Target, an integrase DNA-binding domain-containing protein from Gammaproteobacteria (possibly one domain of it), numbered sequentially: MARPLNRLTARAVQTLITAGYHADGGGLYLLVKHSGTKSWVLRYRRQGRLREMGLGAVRLFGLQEARAVALEQQKLLAQGKDPIDERRCTRVVGATFG

Starting nanobody, also numbered sequentially along the chain: DVQLVESGGGLVQAGGSLGLSCAASGTISSLNAMGWYRQAPGKQREMVATSVSSAPPIYADSAKGRFTISRDNAKNTVYLQMNSLKPEDTAVYYCNYRGFNPDSDAGDYWGQGTQVTVSS

Predicted starting complex, target first:
């Protein structure tokens, strides 16, 4: 059975205070900590393991941005890639400020 | 740490076009959002356009149909093509970077800004 998508609204993201995971669909969750801090996480299964990937603080990333990121990670899963393993940081030598 | 360098600002007549670019350097996450914000004198900074990985861009209502954000991930550079410019578009335009990386913690990064002036 297909799970519903887009279950959260922008209003809900702003007003939810109950600590815990609040599903949007497709593995995207709003995590409300007991401190009141809100962040986005992606939960998914890979090879029988449940994994969780942080997607950033709600204060920095809105619902539409979180959905866009989650969709890109789901595409990696469909290709047989693990989103956590695919994420990299690269040092880029660049501009000077002088 | 991420540094952002904007370029392409300047003076243009109403109805004209201008292209902005922003190059990111430092420790760059493969998963990021880059975008453009602007601030006119006496006003709050506002989002203009945001590019999140390969997803469709997000635009402010004031930018839709006139501005196009694009990116070249190989160059870690985001572009804003601004067409049909109006005097109301006069502002300092800032590039913004947000990395989706647990090690980067929550900070966002901003360029120094580039002035865009649209004369009537």
């Amino acid at each position: 059975m297909a799970r519903p998508l887009n279950r959260l609204t922008a209003r809900a993201v702003q007003t939810l205070i109950t600590a815990g995971y609040h599903a949007d669909g497709g593995g995207l969750y709003l995590l409300v900590k007991h401190s009141g801090t809100k962040s986005w996480v992606l939960r998914y299964r890979r090879q029988g393991r449940l994994r969780e990937m942080g997607l950033g603080a709600v204060r920095l990333f809105g619902l539409q941005e979180a959905r866009a990121v989650a969709l890109e990670q789901q595409k990696l899963l469909a290709q047989g890639k693990d989103p956590i393993d695919e994420r990299r940081c690269t040092r880029v030598v660049g501009a000077t400020f002088g | 740490d991420v540094q952002l360098v904007e370029s392409g600002g300047g003076l243009v007549q109403a109805g004209g076009s201008l292209g902005l670019s922003c190059a990111a350097s430092g420790t760059i996450s493969s998963l990021n959002a880059m975008g453009w914000y602007r601030q006119a004198p006496g006003k709050q900074r506002e989002m203009v356009a945001t590019s999140v990985s390969s997803a469709p861009p997000i635009y402010a209502d004031s930018a839709k149909g006139r501005f196009t954000i694009s990116r070249d991930n190989a160059k870690n550079t985001v572009y804003l093509q601004m067409n049909s410019l109006k005097p109301e578009d006069t502002a300092v335009y800032y590039c913004n970077y947000r990395g989706f990386n647990p090690d980067s913690d929550a900070g966002d990064y901003w360029g120094q800004g580039t002035q865009v002036t649209v004369s009537s």

Every structure and binding outcome below was computed by structure prediction; none was measured.

## Mutant 1: S30D

The S30D substitution, in CDR1, ranked lower than the starting design, which served as the first baseline. Ser30 had made two hydrogen bonds to target Arg88, one between backbones and one from its side chain to the arginine's backbone, and had rested against that residue. With Asp30 the modelled placement was too uncertain to read, so contacts could not explain the drop. The baseline stayed as it was.

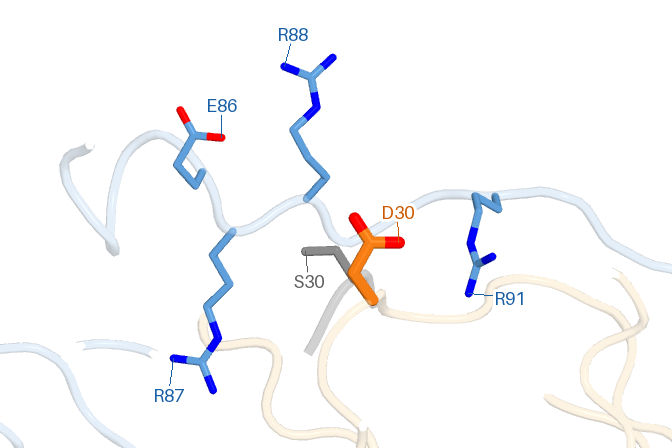
Close-up of S30D, old side chain gray and new one orange, with target Glu86, Arg87, Arg88 and Arg91 in blue. These views use one predicted model apiece and draw its polar contacts as dashes; the description keeps to bonds found in a majority of the models.

## Mutant 2: D108E

In CDR3, the D108E substitution ranked higher and became the new baseline. It kept the negative charge and lengthened the side chain by one carbon. Both Asp108 and Glu108 only grazed target Leu60, so the contacts at this position did not explain the gain. Elsewhere, the backbone of Ser54 picked up a hydrogen bond to target Glu72, and Asp105 formed a salt bridge with target Arg59; either may have contributed.

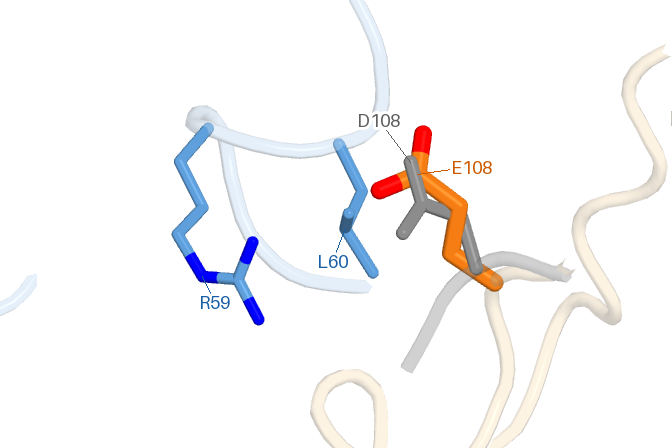
Close-up of D108E with target Arg59 and Leu60.

## Mutant 3: G26Q

The G26Q substitution, at the start of CDR1, ranked far lower. Gly26 had paired backbone to backbone with target Val92. With Gln26 the model gave no placement firm enough to show what replaced that bond. One inference is that a long side chain did not fit where glycine had brought the two backbones together. Gly26 was kept.

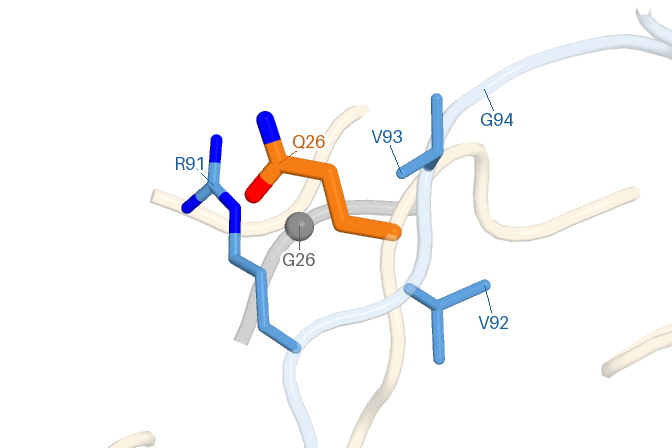
Close-up of G26Q, the variant laid onto the earlier design's pose, with target Arg91, Val92, Val93 and Gly94.

## Mutant 4: L31I

With L31I, in CDR1, predicted affinity increased greatly, and the substitution was carried forward alongside D108E. Leu31 had rested on target Val69; Ile31 touched Phe61, Val69 and Arg87. Nearby, Ala33 met Phe61, Ser53 met Glu72, and Phe100 reached Gly54. There were losses too: the Ser54 backbone bond to Glu72, Arg98 against Phe61, and Phe100 against Val69. Leucine and isoleucine are equal in size, so the gain probably came from the different branching, which seemed to suit this largely hydrophobic patch.

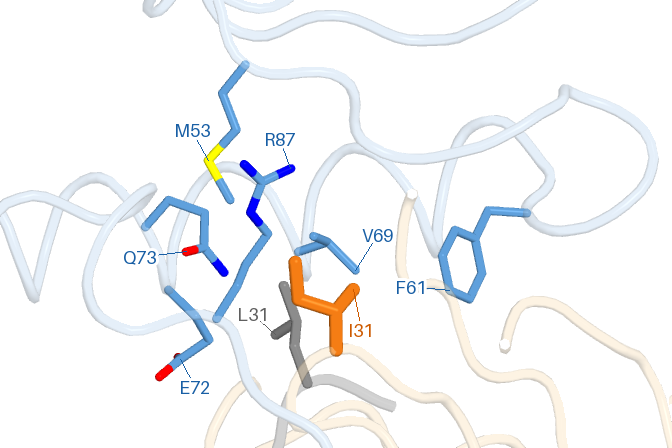
Close-up of L31I with target Met53, Phe61, Val69, Glu72, Gln73 and Arg87.

## Mutant 5: S30A

S30A ranked far lower than the new baseline. Ser30 had held target Arg88 through its backbone and its side chain; Ala30 lost both hydrogen bonds and lay against Arg87 instead. In CDR3, Phe100 came away from Leu60 and Phe61, while Arg98 gained Phe61. Alanine has no hydroxyl, which accounts for the missing side-chain bond and probably for part of the fall. Ser30 stayed.

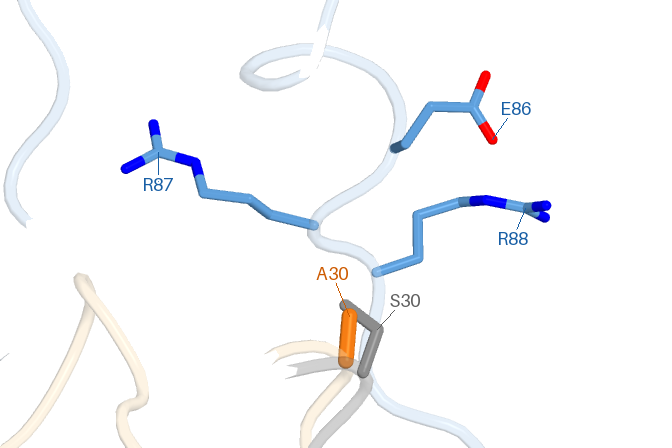
Close-up of S30A with target Glu86, Arg87 and Arg88.

## Mutant 6: G26E

Predicted affinity decreased sharply with G26E. The backbone pairing of Gly26 with target Val92 vanished, and Glu26 found no lasting partner on the target. Its neighbours loosened as well: Ser25 left Val92, Thr27 left Cys89, and Ile28 lost its backbone bond with Thr90. As with glutamine, a bulky side chain in place of glycine's hydrogen was the likely problem. The baseline was unchanged.

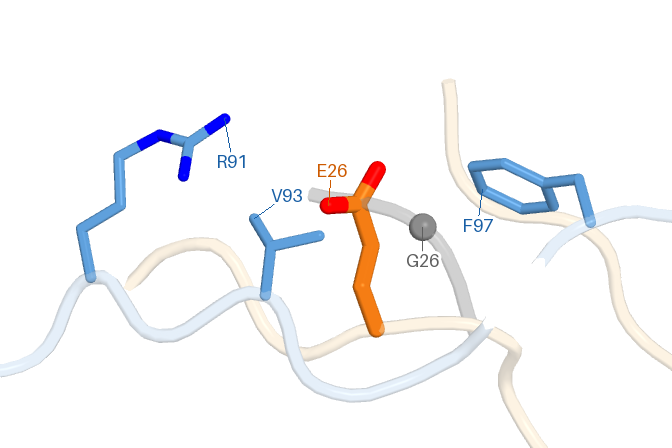
Close-up of G26E, the old binder laid onto the new pose, with target Arg91, Val93 and Phe97.

## Mutant 7: I58D

The I58D substitution, in CDR2, ranked far lower. Ile58 had rested on target Gln64 and Glu65. Asp58 left the modelled complex too uncertain for its contacts to be read. A plausible reason is charge: an acid was placed beside the acidic Glu65, and a hydrophobic surface was given up. Ile58 was retained.

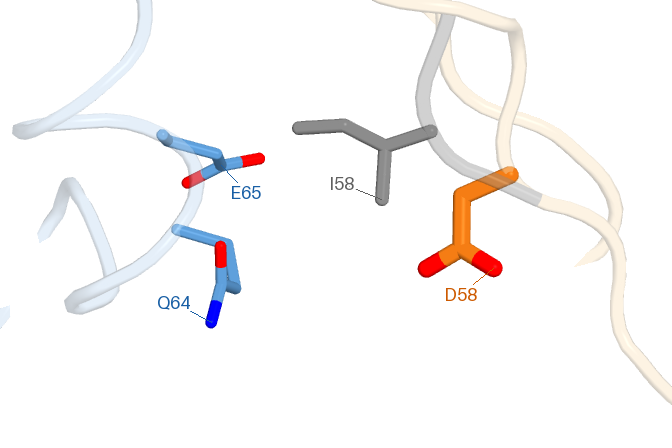
Close-up of I58D with target Gln64 and Glu65.

## Mutant 8: I31V

I31V, which trimmed the CDR1 isoleucine by one carbon, ranked far lower. Ile31 had sat against target Phe61, Val69 and Arg87; Val31 made only glancing contact with Val69, Glu72 and Gln73. Ala33 lost Phe61, and both Arg98 and Phe100 lost Leu60, though Arg98 gained Phe61. The shorter side chain was probably too small to fill the space. The baseline kept Ile31.

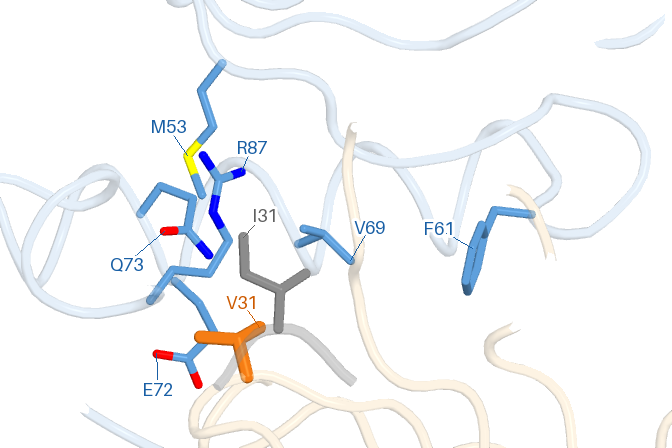
Close-up of I31V with target Met53, Phe61, Val69, Glu72, Gln73 and Arg87.

## Mutant 9: V52L

With V52L, in CDR2, predicted affinity fell by a large margin. Val52 had nestled against target Glu65, Ala68 and Val69, whereas Leu52 just brushed Glu65 and Ala68. Ile31 lost Phe61 and Val69, and Ala33 lost Phe61. New CDR3 contacts, Arg98 on Phe61, Phe100 on Val69 and Glu108 on Leu60, did not make up for this. The extra carbon was perhaps too much for a snug site. Val52 was kept.

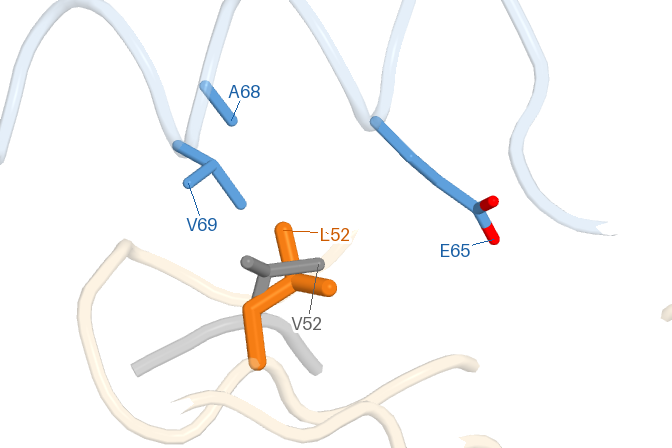
Close-up of V52L with target Glu65, Ala68 and Val69.

## Mutant 10: A106L

The A106L substitution, in CDR3, ranked lower. Ala106 had touched target Leu60 only lightly, and Leu106 had no stable contact at all. Farther away, Ile31 and Ala33 both lost Phe61, and Ser53 lost Glu72. A larger hydrophobic side chain found nothing to rest on here, and its bulk may have disturbed the fit around it. The baseline stood.

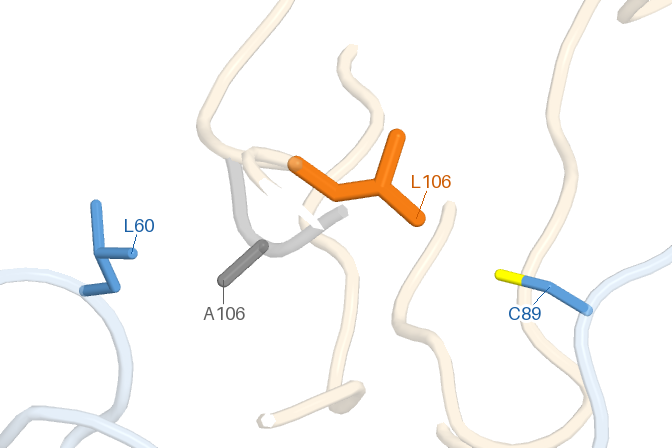
Close-up of A106L with target Leu60 and Cys89.

## Mutant 11: S29N

S29N, in CDR1, ranked far lower, although the contacts at position 29 hardly changed: Ser29 and Asn29 alike skimmed target Arg88 and Cys89. The differences lay elsewhere. Ile31 and Ala33 lost Phe61, and Val52 lost Val69, while Arg98 gained Phe61 and Phe100 gained Val69. Asparagine is larger than serine, which may have nudged the loop, but the local contacts did not explain so large a drop. Ser29 remained.

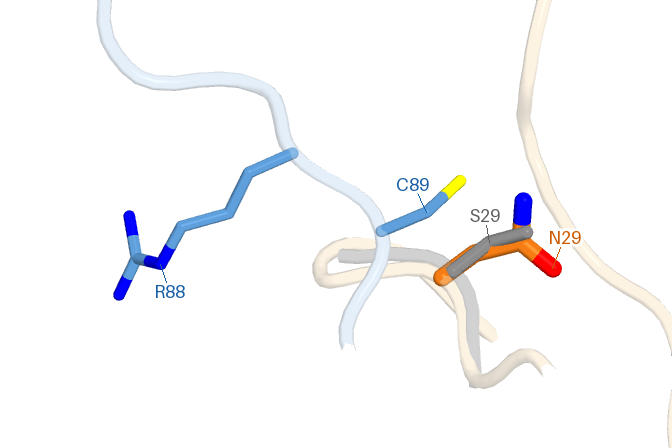
Close-up of S29N with target Arg88 and Cys89.

## Mutant 12: G99A

Adding a single methyl group in CDR3, the G99A substitution ranked lower. Gly99 had lightly touched target Leu60; Ala99 lightly touched Phe61 instead. Ile31 and Ala33 lost Phe61, and Val52 lost Val69. Arg98 on Phe61, Phe100 on Val69 and Glu108 on Leu60 were gained. One inference is that even a small side chain here shifted how CDR3 and CDR1 shared the target's surface. Gly99 stayed.

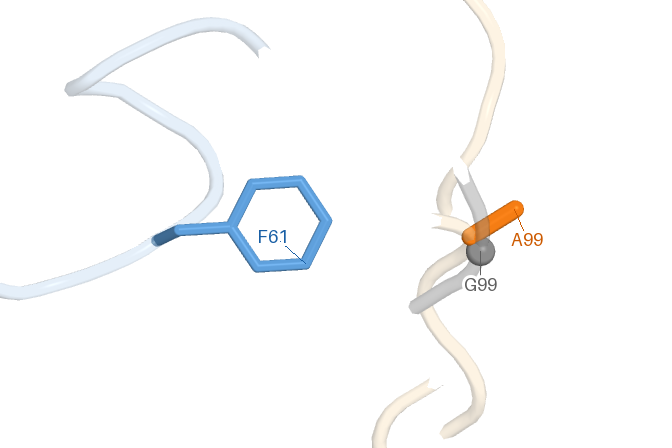
Close-up of G99A with target Phe61.

## Mutant 13: G26F

G26F ranked lower than the baseline. The whole modelled pose shifted, and Phe26 settled on no target residue. The backbone bond to target Val92 was lost, along with Ser25 against Val92, Thr27 against Cys89 and the Ile28 backbone bond with Thr90. Ile31 gained Leu55. An aromatic ring was thus no better received here than a polar or charged chain, which again suggested that bulk was the trouble. Gly26 was kept.

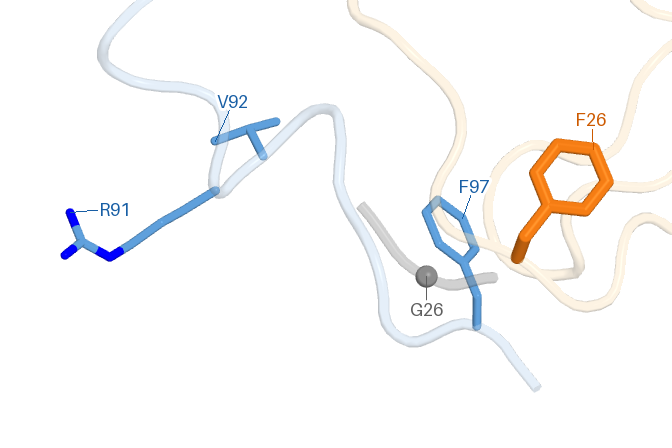
Close-up of G26F with target Arg91, Val92 and Phe97.

## Mutant 14: T50A

With T50A, in CDR2, predicted affinity decreased. Thr50 and Ala50 both made only slight contact with target Glu65. The one recorded loss was in CDR3, where Phe100 no longer lay against Phe61. Alanine is smaller and lacks the hydroxyl, but the contacts gave no clear link between that and the result. The baseline was not replaced.

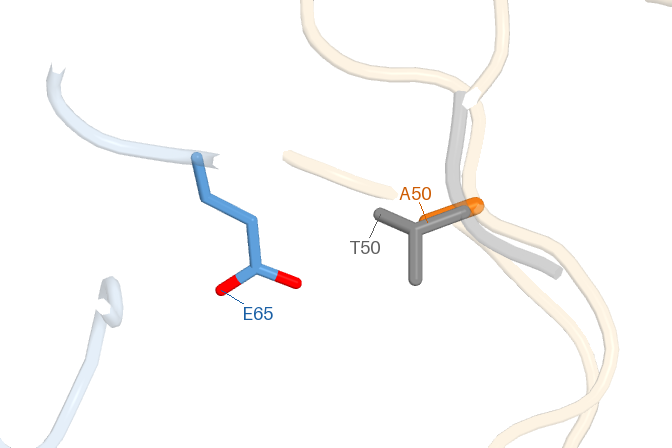
Close-up of T50A with target Glu65.

## Mutant 15: S30V

The S30V substitution ranked far lower. Val30 gave up both hydrogen bonds to target Arg88 and rested on Cys89. The start of CDR1 moved to new partners: Gly26 paired with Val93 rather than Val92, and Ile28 gained Arg91 through its backbone and Val93 by contact. Ser25 lost Val92, and Thr27 lost Cys89. Like alanine, valine cannot make a side-chain hydrogen bond, a likely part of the cost. Ser30 stayed.

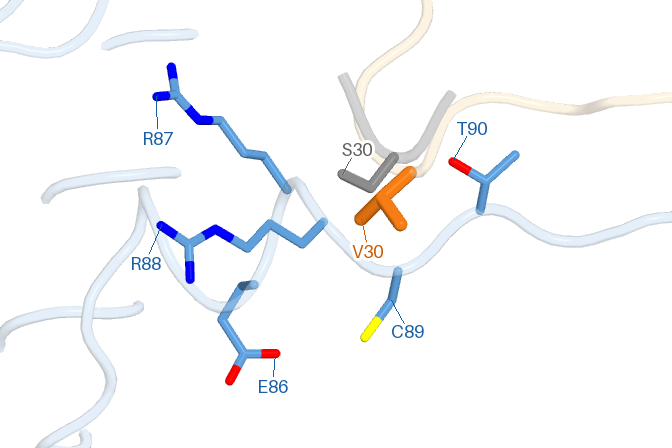
Close-up of S30V with target Glu86, Arg87, Arg88, Cys89 and Thr90.

## Mutant 16: S30D

S30D, now made on the baseline carrying L31I and D108E, ranked far lower. This time the pose was readable. Asp30 kept both hydrogen bonds to target Arg88 and also touched Arg87, a seemingly favorable place for a negative charge. The recorded losses were elsewhere: Ile31 and Ala33 left Phe61, and Val52 left Val69, while Arg98 gained Phe61. The contacts at position 30 therefore did not explain the fall. Ser30 was retained.

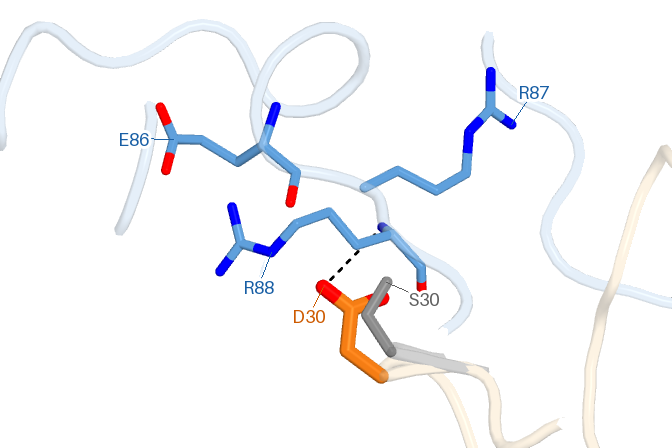
Close-up of S30D with target Glu86, Arg87 and Arg88.

## Mutant 17: R98I

The R98I substitution, in CDR3, ranked far lower. Arg98 had formed a salt bridge with target Glu65, bonded through its side chain to the backbone of Leu60, and lain against Leu60. Ile98 left no pose clear enough to interpret. Isoleucine has neither charge nor hydrogen-bonding groups in its side chain, so it could not have replaced the polar contacts. Arg98 was kept.

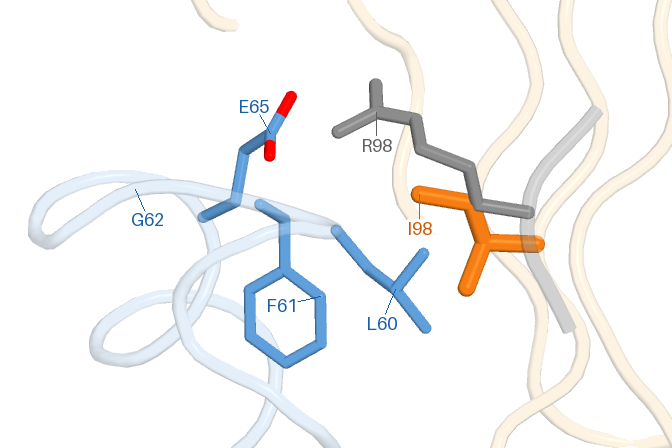
Close-up of R98I with target Leu60, Phe61, Gly62 and Glu65.

## Final design

The overall best was the starting nanobody with D108E and L31I. It ranked far higher than the start, with moderate confidence in its predicted interface.

Final design: DVQLVESGGGLVQAGGSLGLSCAASGTISSINAMGWYRQAPGKQREMVATSVSSAPPIYADSAKGRFTISRDNAKNTVYLQMNSLKPEDTAVYYCNYRGFNPDSDAGEYWGQGTQVTVSS

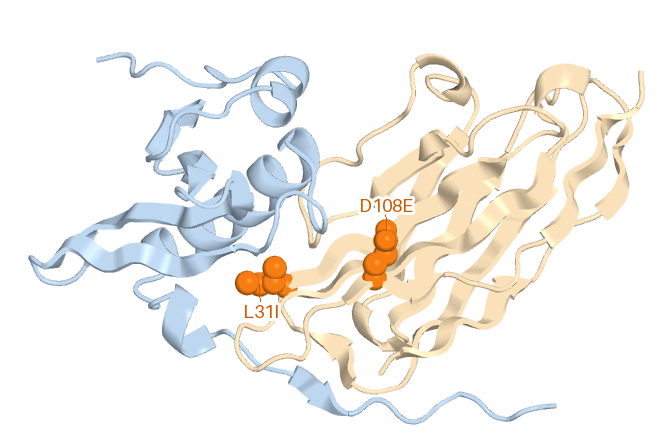
The whole final complex, target pale blue and binder pale orange, with the side chains that differ from the start as orange spheres.

## What this target wants from a binder

The predictions favor a CDR1 that runs along target residues 88 to 92 by backbone pairing. Position 26 should stay glycine: glutamine, glutamate and phenylalanine all ranked lower. Position 30 favors serine. Alanine and valine lost the bonds to Arg88, yet aspartate ranked lower even with them in place, so those bonds alone are not enough.

At position 31, facing Phe61, Val69 and Arg87, isoleucine is favored over both leucine and valine, which suggests that shape matters as well as greasiness. In CDR2, valine at 52 and a hydrophobic residue at 58 suit the Glu65 and Ala68 side; leucine at 52 and an acid at 58 are best avoided. In CDR3, position 98 calls for arginine, opposite Glu65. Phe100 rests on Gly54, Leu55, Gly56, Leu60 and Phe61 in the final model, but no substitution tested it.

Light contact did not mean freedom to change. Substitutions at 29, 50, 99 and 106 all lowered the ranking, often with contacts lost elsewhere. Glutamate at 108 is favored over aspartate, for reasons the contacts leave open.